# Substitutions in an antibody Fv modelled against a fibrinogen C-terminal domain

The surface covered by this antibody consists mostly of loops, where exposed aromatic rings lie among glycines and polar side chains, with an aspartate and a histidine contributed by helices. It belongs to a fibrinogen C-terminal domain-containing protein from Neoheterodontei, and the sequence may represent just one domain of that protein. All structures and binding effects described here are computed, and none is measured.

Target sequence: MTTDGGGWTVFQRRVNGSVDFYQVFSSYEHGFGSVRGEFWLGLKYIYAMTFNVQSELRIDLMAADGTMAYEVFPNFNLSASPSYTLHADSGHGTAGDSLQDSRGYPFSTYDREVNGFLCAKHDHGGWWYNGCTYANLNGQYQTPGTEIGIDSYGIYYSSFLQTNQALKETKLMFRRI

Starting Fv: VH: DVQLQESGPSLVKPSQTLSLTCSVTGDSISRKAWSWIRKFPGNRLEYMGYVYSEDNINYNPSLKSRISITRDTSKNQYYLDLNSVTTEDTATYYCANANLQYWGQGTLVTVSA VL: DIVLTQSPATLSVTPGNSVSLSCRASQSISNYLHWYQQKSHESPRLLIKYASTLMSGIPSRFSGSGSGTDFTLSINSVETEDFGMYFCQQAQQQPFTFGGGTKLEIK

Here is the predicted structure of the unmutated complex.
Amino acid sequence: MTTDGGGWTVFQRRVNGSVDFYQVFSSYEHGFGSVRGEFWLGLKYIYAMTFNVQSELRIDLMAADGTMAYEVFPNFNLSASPSYTLHADSGHGTAGDSLQDSRGYPFSTYDREVNGFLCAKHDHGGWWYNGCTYANLNGQYQTPGTEIGIDSYGIYYSSFLQTNQALKETKLMFRRI
Amino acid sequence: DVQLQESGPSLVKPSQTLSLTCSVTGDSISRKAWSWIRKFPGNRLEYMGYVYSEDNINYNPSLKSRISITRDTSKNQYYLDLNSVTTEDTATYYCANANLQYWGQGTLVTVSA
Amino acid sequence: DIVLTQSPATLSVTPGNSVSLSCRASQSISNYLHWYQQKSHESPRLLIKYASTLMSGIPSRFSGSGSGTDFTLSINSVETEDFGMYFCQQAQQQPFTFGGGTKLEIK
């Protein structure tokens, strides 16, 4: 991983909707998809690789029109199983901080809702929901530019787009700092 | 910053419907769940329920035959209707976000003849 | 419904001393317990989420501990602005429920 000086470990990619991200907790824990395409690395590996290591999180986004943005979050790590609570400091970059609401909250999937609101069922993914989310990067892949309606289950990042349009690409990654 | 503000009558007669509005600023309501809570005289708090979408609404079973929580995303508001009130519904009513981190100021509603 | 029992109902303390407030759940709620402070004529303020995670802007003299059924809020060296009501709230399942509260007052 050589982007911005290298050393990045990619743990999530969306590009074309080839992989279903509406997965059970055990799948999110162990990983799914293909690293050559769309995939989720697995919460247990993210936890292990950031444990007692100062790391940063990076999110790369592409809008339907090809506009790109990024955000970097210092001090990234997860709590241990079973919560895998998201820890990170405020983001800096061009995409804005749409993780502010998710920091300090446990990970939920549709078969293990620990958010009290069935967020994973309604947002069609797995995430650190907090009634529910400003970023739905593990949501349902829709044709890029599709208007995201009231249902909120497409792929969006609320601080990035001035229009409510589904994103074309996402990539989540971390590195040691 | 998310801010919530309750509005509605401070006095309601028994058997009528208590209707409150929560106005939300600093965020769109369409992507989050939104709650109502009340505090009775004597400092007892009761979670009344939430609305997230038309398919995801939850009411405290103690209230389910009398309560309705709705929203209007075009106005960025959500609403509480409590039917057939009695003096036992006298309380301070709060709107709050999903995980009860951001609360409105609260509005005292007195139910009396 | 999950019942939360707070004790004591009232706690009198001289500023500068330390206190602990108890919350007991009627069944295991893992660490899905939150602590709130409410002063007169104010809305509840979230102090601690998930039993032990201090919210941003809350003084470090506040801390929380416990899991399962027994939870504690501790305040080291109570200050005059700390007096008021304290509530625990479970987030394990709907409907969310609150404890009956502990009033912290000046001795």
């Amino acid at each position: 991983m050589t982007t911005d000086g290298g050393g990045w470990t990619v743990f999530q990619r969306r590009v074309n909707g080839s992989v279903d991200f509406y997965q059970v907790f055990s799948s999110y824990e162990h990983g799914f998809g293909s690293v050559r395409g769309e995939f989720w690395l697995g919460l247990k590996y993210i936890y292990a690789m950031t444990f007692n290591v100062q790391s940063e999180l990076r999110i790369d986004l592409m809008a339907a029109d090809g506009t790109m943005a990024y955000e970097v979050f210092p001090n990234f790590n997860l709590s241990a199983s079973p919560s895998y609570t998201l820890h990170a400091d405020s983001g800096h970059g061009t995409a804005g901080d749409s993780l502010q609401d998710s920091r300090g909250y446990p990970f939920s999937t549709y078969d293990r809702e620990v958010n009290g609101f069935l967020c994973a069922k309604h947002d069609h993914g797995g995430w650190w929901y907090n009634g529910c989310t400003y970023a739905n990067l593990n949501g349902q892949y829709q044709t890029p530019g599709t208007e995201i309606g009231i249902d909120s289950y497409g792929i969006y990042y609320s601080s990035f787009l001035q229009t409510n349009q589904a994103l074309k690409e996402t990539k989540l990654m971390f590195r040691r700092i | 910053d998310v801010q919530l503000q309750e509005s509605g009558p401070s006095l309601v007669k028994p058997s009528q419907t208590l209707s409150l509005t929560c106005s939300v600023t600093g965020d769109s309501i369409s992507r989050k769940a939104w709650s109502w809570i009340r505090k009775f005289p004597g400092n007892r708090l009761e979670y009344m329920g939430y609305v997230y979408s038309e398919d995801n609404i939850n009411y405290n079973p103690s209230l389910k035959s009398r309560i309705s929580i709705t929203r209007d995303t075009s106005k960025n508001q959500y609403y509480l209707d409590l039917n057939s009130v009695t003096t036992e519904d006298t309380a301070t009513y709060y709107c709050a976000n999903a995980n009860l981190q951001y609360w409105g100021q609260g509005t005292l509603v007195t139910v009396s003849a | 419904d999950i019942v939360l029992t707070q004790s004591p109902a009232t706690l009198s303390v001289t500023p500068g001393n330390s206190v602990s407030l108890s919350c007991r759940a009627s069944q295991s709620i893992s660490n899905y317990l939150h602590w709130y402070q409410q002063k007169s004529h104010e809305s509840p303020r979230l102090l601690i989420k998930y039993a032990s995670t201090l919210m941003s802007g809350i003084p470090s003299r506040f801390s929380g501990s416990g899991s399962g059924t027994d939870f504690t809020l501790s305040i080291n060296s109570v200050e005059t602005e700390d007096f008021g009501m304290y509530f625990c709230q479970q987030a394990q399942q709907q409907p969310f429920t609150f404890g009956g509260g502990t009033k912290l007052e000046i001795k």

Binder residues carry the prefix H: (heavy chain) or L: (light chain), and target residues have none. Numbering is sequential along each chain and follows no antibody scheme. Each design is compared with the parent sequence, the best one at that point, which changes only when a design improves on it.

## H:K32R/H:N99I

The pair H:K32R/H:N99I is computed to be unfavorable. In CDR-H1, H:K32 forms a salt bridge with D101, hydrogen-bonds to the N130 backbone and lies against G131 and Y134. Arginine keeps the charge but engages only Y134, perhaps because its broader tip fits the site poorly. In CDR-H3, H:N99 rests against Y105 and hydrogen-bonds to N130, whereas isoleucine merely grazes both. L:K49 gains a hydrogen bond to Y105, and H:E54 approaches the like-charged D151.

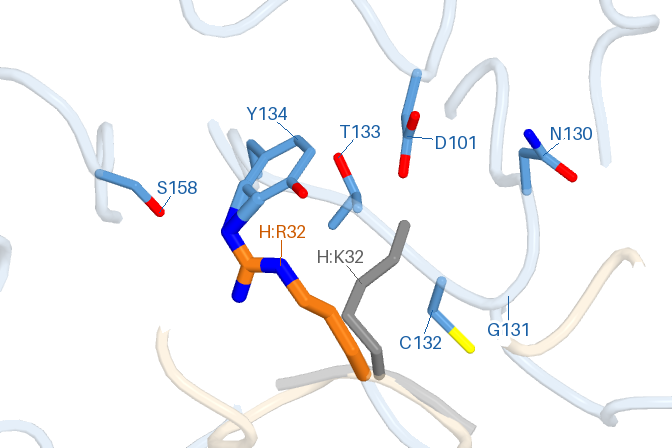
H:K32R near D101, N130 and Y134, with the old side chain in gray, the new one in orange and target residues in blue. Dashes in these pictures mark polar contacts in a single prediction; some don't hold up in repeat predictions, and the text doesn't count them.

## H:N56I/H:N99Q/H:Q101E

Together, H:N56I/H:N99Q/H:Q101E are computed to be strongly unfavorable. The model cannot place this binder reliably, so its contacts are unknown. In the parent sequence, H:N56 of CDR-H2 hydrogen-bonds to H122 and the F117 backbone, which an isoleucine side chain cannot do. Glutamine lengthens the amide at H:99, and glutamate adds a charge near Y105. Any of these could contribute.

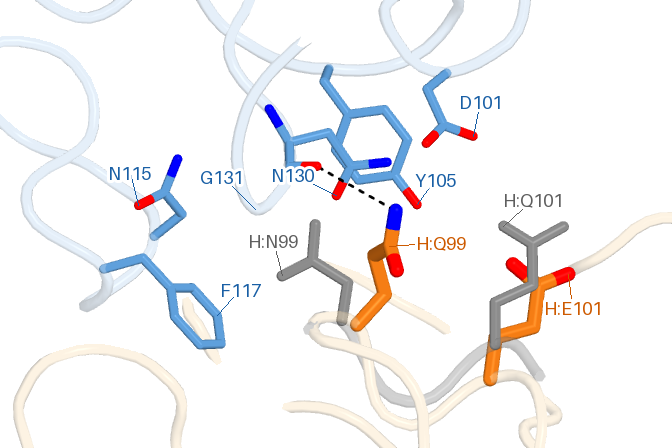
H:N99Q and H:Q101E, shown with D101, Y105, F117 and N130.

## H:N99L/L:Y32V

An unfavorable effect is computed for H:N99L/L:Y32V. Leucine preserves the contact with Y105 but cannot hydrogen-bond to N130. In CDR-L1, the ring of L:Y32 covers V114, which the shorter valine hardly reaches. A new contact between framework residue H:R71 and I150 apparently does not make up for these losses.

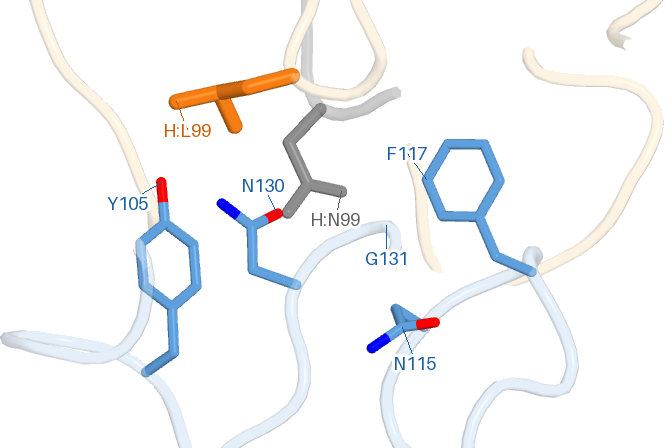
H:N99L beside Y105, F117 and N130.

## H:N56W/L:Y50F

With H:N56W/L:Y50F, the change is computed to be unfavorable, and the binder shifts on the target. Tryptophan gives up the asparagine's hydrogen bonds to H122 and F117 and lies against P82, S83, R112 and V114. The ring at L:50, in CDR-L2, leaves Y105 and P106 for H122, with which H:Y52 loses contact. The bulky indole may not fit the original site, although the two substitutions cannot be separated.

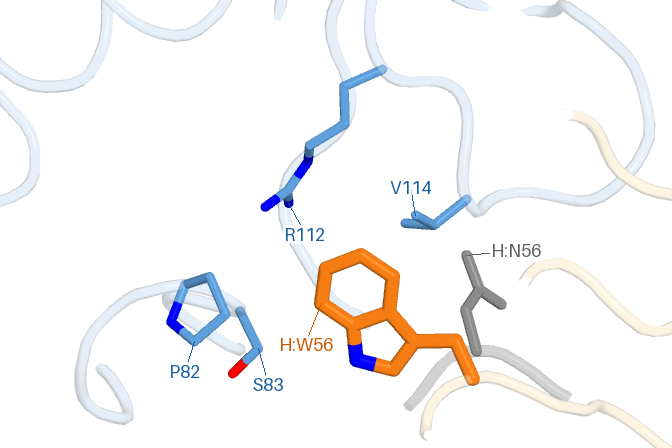
H:N56W near P82, S83, R112 and V114, with the old binder laid onto the new pose.

## H:Y52M/H:D55S/H:N99F

The combination H:Y52M/H:D55S/H:N99F is computed to be unfavorable. Methionine still contacts H122 and C132, but lacks the tyrosine's flat ring and its hydrogen bond to D123. Serine at H:55, like aspartate, only brushes H122. Phenylalanine at H:99 touches Y105 and N130 without hydrogen bonding, which suggests that bulk is a poor replacement for the amide.

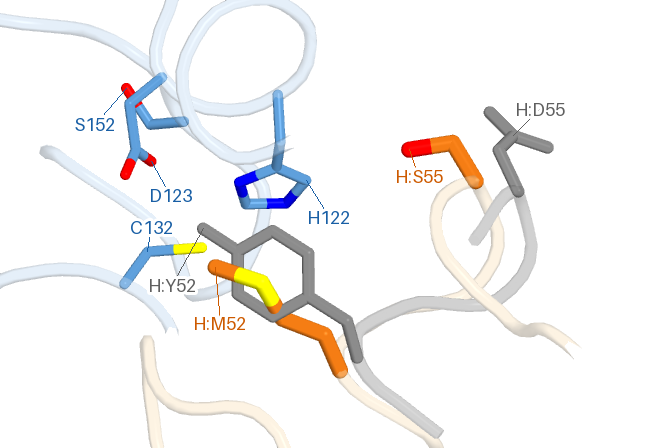
H:Y52M and H:D55S near H122, D123 and C132.

## H:R31V/H:A98M/L:F96W

For H:R31V/H:A98M/L:F96W, the effect is computed to be highly unfavorable, and no dependable binding orientation emerges. In the parent sequence, H:R31 lies along Y156, H:A98 sits against F117 and G131, and L:F96 meets G116 and F117. Valine has far less reach than arginine, and enlarging both neighbors of F117 could crowd that ring, though these explanations remain conjectural.

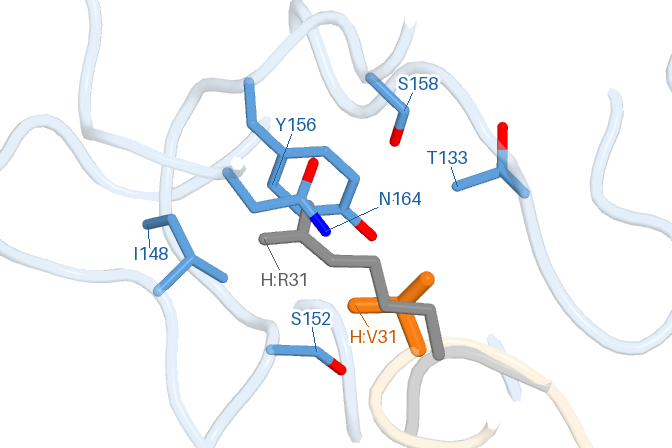
H:R31V, shown with Y156, S158 and N164.

## H:Y50N/H:N99Y/L:K49V

The substitutions H:Y50N/H:N99Y/L:K49V are computed to be markedly unfavorable. Asparagine at H:50 still meets F117, but without an aromatic face. Tyrosine at H:99 contacts Y105 and N130 while losing the hydrogen bond. Framework residue L:K49 had reached Y105 and bonded to the G104 backbone, whereas valine makes no lasting contact. Although H:S53 gains a hydrogen bond to H122, the unchanged H:K32 lets go of N130 and G131, so the disturbance seems to spread beyond the substituted sites.

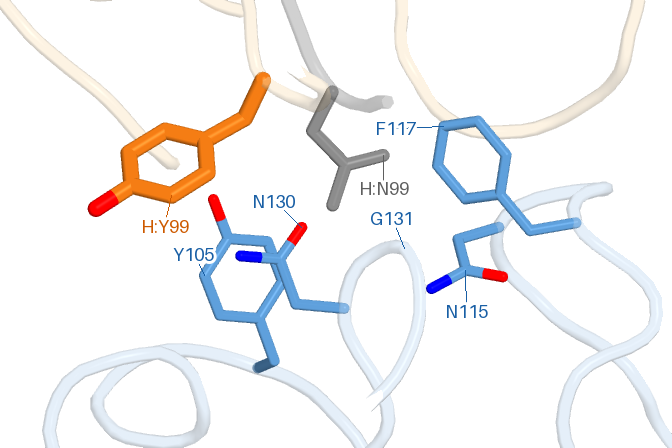
H:N99Y beside Y105, N130 and G131.

## H:S53D/H:N99S/L:Y50R

A strongly unfavorable result is computed for H:S53D/H:N99S/L:Y50R, whose position on the target is too uncertain to assign contacts. Aspartate puts a charge where serine had skimmed H122, and serine shortens the side chain that bonded to N130. Arginine replaces the ring lying against Y105 and P106, a patch that plausibly suits an aromatic partner better than a flexible cation.

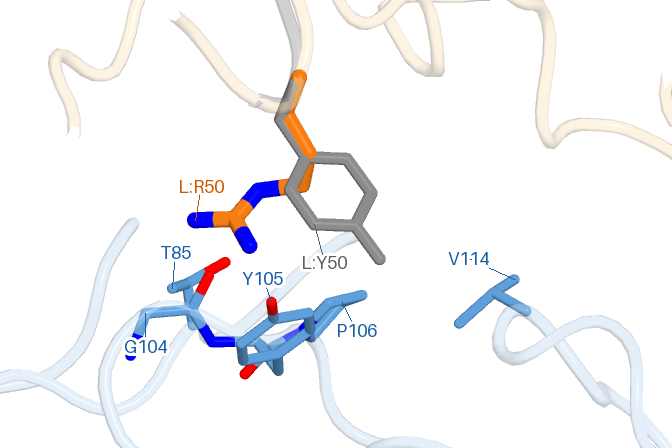
L:Y50R near G104, Y105 and P106, with the variant laid onto the earlier design's pose.

## H:D27F/H:D55T

The pair H:D27F/H:D55T is computed to be roughly neutral, and the parent sequence is retained. Phenylalanine keeps the aspartate's contact with Y134 but not its hydrogen bond, while threonine remains at the fringe of H122. New hydrogen bonds link the H:S28 backbone to Y134 and H:S53 to D151, although H:E54 also nears D151. These gains and losses may cancel.

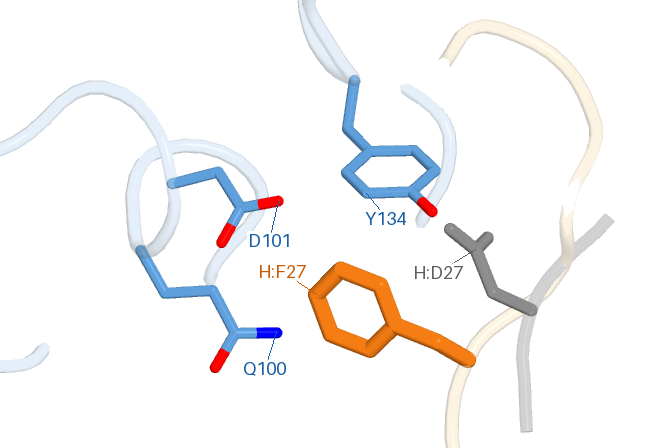
H:D27F near Q100, D101 and Y134.

## H:S30P/H:K32Y/L:Y50L

Introducing H:S30P/H:K32Y/L:Y50L is computed to be unfavorable. Proline contacts Y134, where serine had only grazed I150. Tyrosine at H:32 hydrogen-bonds to D101 but cannot form a salt bridge, and the lysine's contacts with N130, G131 and Y134 disappear. Leucine at L:50 holds Y105 but loses P106. Elsewhere, H:R31 bonds to the G149 backbone and H:E54 approaches D151. As with arginine, a replacement at H:32 reproduces only part of what lysine does.

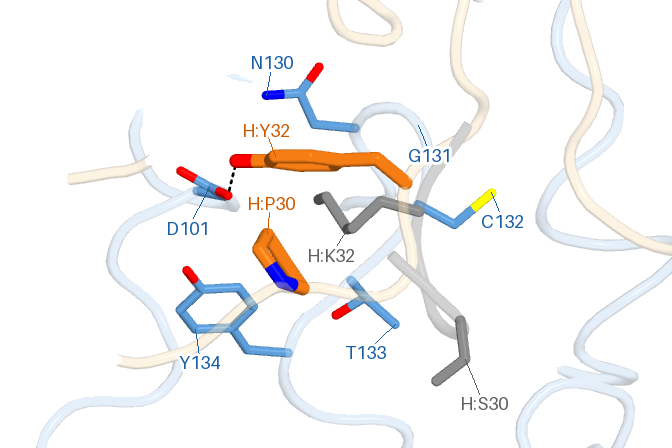
H:K32Y and H:S30P, shown with D101, N130, G131 and Y134.

## H:Y52P/H:D55S/L:K49R

The design carrying H:Y52P/H:D55S/L:K49R is computed to be very unfavorable, and its binding mode is unresolved. Proline removes the ring that covers H122 and C132 and may distort CDR-H2. Arginine preserves the charge at L:49 but changes the group that bonds to the G104 backbone. Serine alters a position with little target contact, making it the least obvious cause.

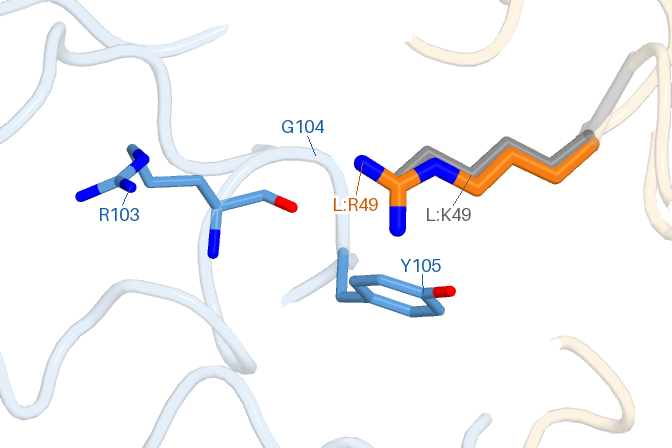
L:K49R near R103, G104 and Y105, with the variant laid onto the earlier design's pose.

## H:D27S/H:Y50G

Combined, H:D27S/H:Y50G are computed to be unfavorable. Serine maintains the hydrogen bond to Y134, though with less surface contact. Glycine leaves F117 almost untouched at H:50, and L:F96 also loses contact with that ring, while H:E54 draws near D151. Uncovering F117 is the likelier cost, since the two binder rings appear to enclose it together.

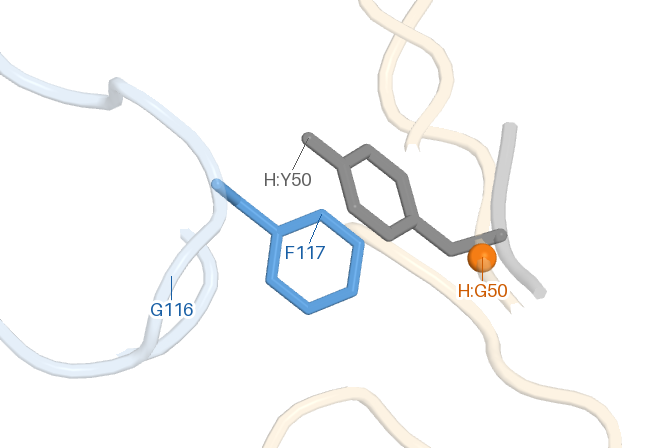
H:Y50G beside G116 and F117.

## H:S30R/H:N56F/L:Y32F

The effect of H:S30R/H:N56F/L:Y32F is computed to be unfavorable. Arginine extends to I150 and N164, and phenylalanine at L:32 preserves the contact with V114. Phenylalanine at H:56 still touches H122 but forfeits the hydrogen bonds to it and to the F117 backbone. This is the clearest loss, and it agrees with the isoleucine and tryptophan designs in suggesting that H:56 benefits from a small polar group.

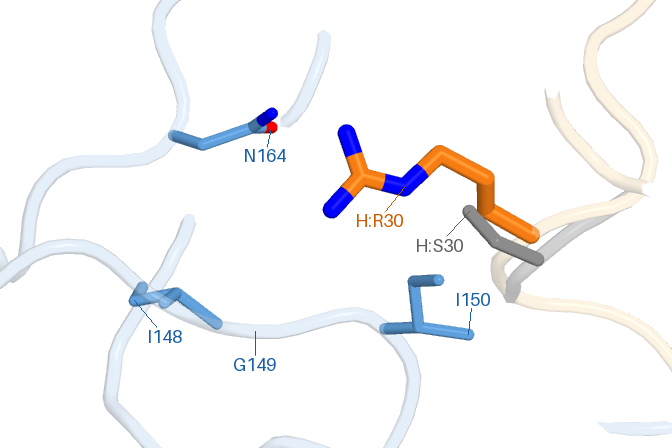
H:S30R near I150 and N164.

## H:D27N/H:D55E

The pair H:D27N/H:D55E is computed to be favorable and is carried into the new parent sequence. Asparagine retains the hydrogen bond to Y134, with less close packing, and removes a negative charge. Glutamate at H:55 has no persistent target contact, and H:E54 moves near the like-charged D151. These contacts do not explain the gain, and neither substitution can be credited alone.

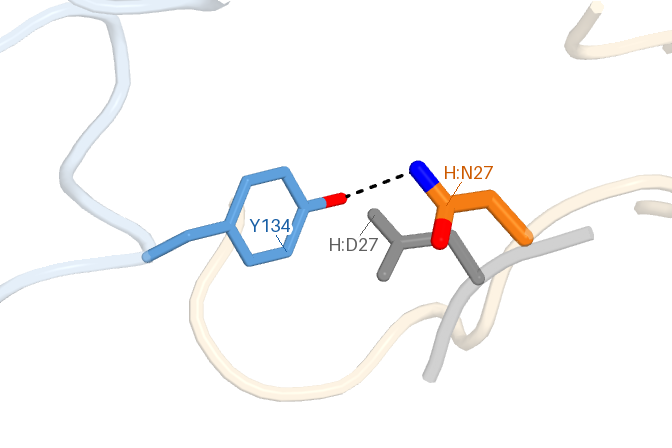
H:D27N beside Y134.

## H:R31G/H:Y50G/H:A98S

Relative to the new parent sequence, H:R31G/H:Y50G/H:A98S is computed to be strongly unfavorable. Glycine at H:31 abandons Y156 and only skims G131, C132 and T133. H:Y50, which in this parent both contacts F117 and bonds to its backbone, gives way to a glycine that scarcely reaches it. Serine at H:98 meets F117 and G131 more loosely than alanine does. H:N58 gains a hydrogen bond to the G116 backbone and H:E54 leaves D151, but the lost packing probably dominates.

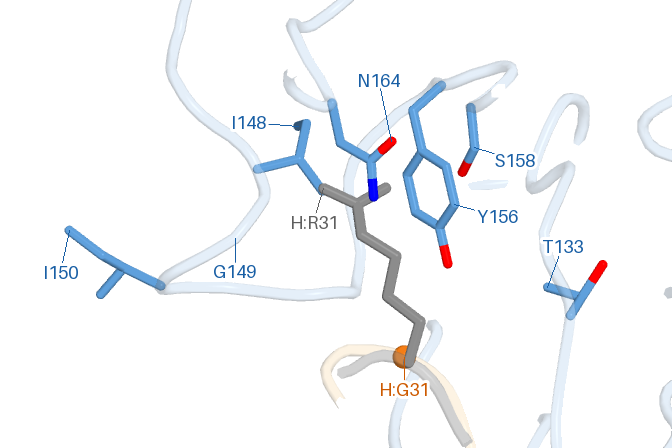
H:R31G, shown with T133, Y156, S158 and N164.

## H:S28T/H:Y52F/H:S53T

A favorable effect is computed for H:S28T/H:Y52F/H:S53T, and all three substitutions are kept. Serine at H:28 had only brushed Y134, whereas the threonine's backbone hydrogen-bonds to it. Phenylalanine at H:52 stays against H122 and C132 while giving up D123, and threonine at H:53 adds contact with H122 to that with D151. H:Y50 loses its bond to the F117 backbone. The gain may reflect closer packing around H122 and a better-seated CDR-H1. The bond to D123 appears dispensable, so the methionine and proline designs may instead have missed the ring.

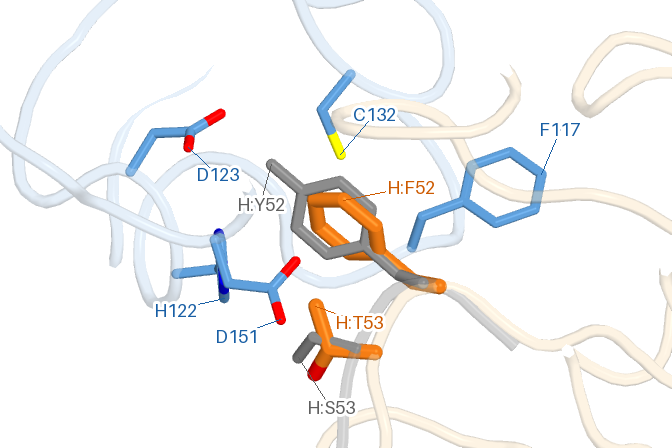
H:Y52F and H:S53T near H122, D123, C132 and D151.

## The resulting Fv

The best design overall carries H:D27N/H:S28T/H:Y52F/H:S53T/H:D55E. It is computed to be much more favorable than the starting Fv, and its interface is predicted with confidence.

Final Fv: VH: DVQLQESGPSLVKPSQTLSLTCSVTGNTISRKAWSWIRKFPGNRLEYMGYVFTEENINYNPSLKSRISITRDTSKNQYYLDLNSVTTEDTATYYCANANLQYWGQGTLVTVSA VL: DIVLTQSPATLSVTPGNSVSLSCRASQSISNYLHWYQQKSHESPRLLIKYASTLMSGIPSRFSGSGSGTDFTLSINSVETEDFGMYFCQQAQQQPFTFGGGTKLEIK

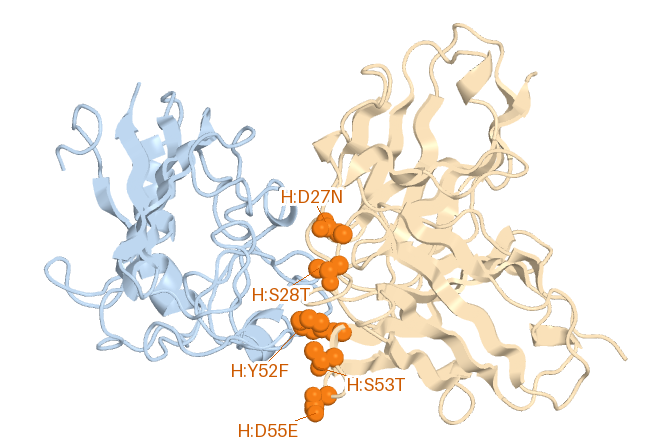
The whole final complex, with the target in pale blue, the binder in pale orange and side chains that differ from the start as orange spheres.

## What the target asks of a binder

The predictions favor enclosing F117 with aromatic rings at H:50 and L:96 and alanines at H:33 and H:98, with the H:A33 backbone bonded to G131. Further rings suit H:52 against H122 and C132, L:50 against Y105 and P106, and L:32 against V114.

The favored polar contacts depend on reach and shape. Lysine at H:32 links D101 to the N130 backbone, and lysine at L:49 reaches the G104 backbone. Arginine at H:31 lies along Y156 and, in the final model, bonds to S158 and N164. Asparagine is preferred at H:56, beside the F117 backbone, and at H:99, where its final partner is Y105. At the periphery, the predictions favor small neutral polar residues at H:27, H:28 and H:53. D151 ends up in a salt bridge with H:R71, and the proximity of H:E54 appears tolerated.

The models argue against stripping side chains from around F117, putting hydrophobic bulk at H:56 or H:99, and replacing either lysine, even with arginine. Because every substitution is made alongside others, these preferences remain inferences from combinations.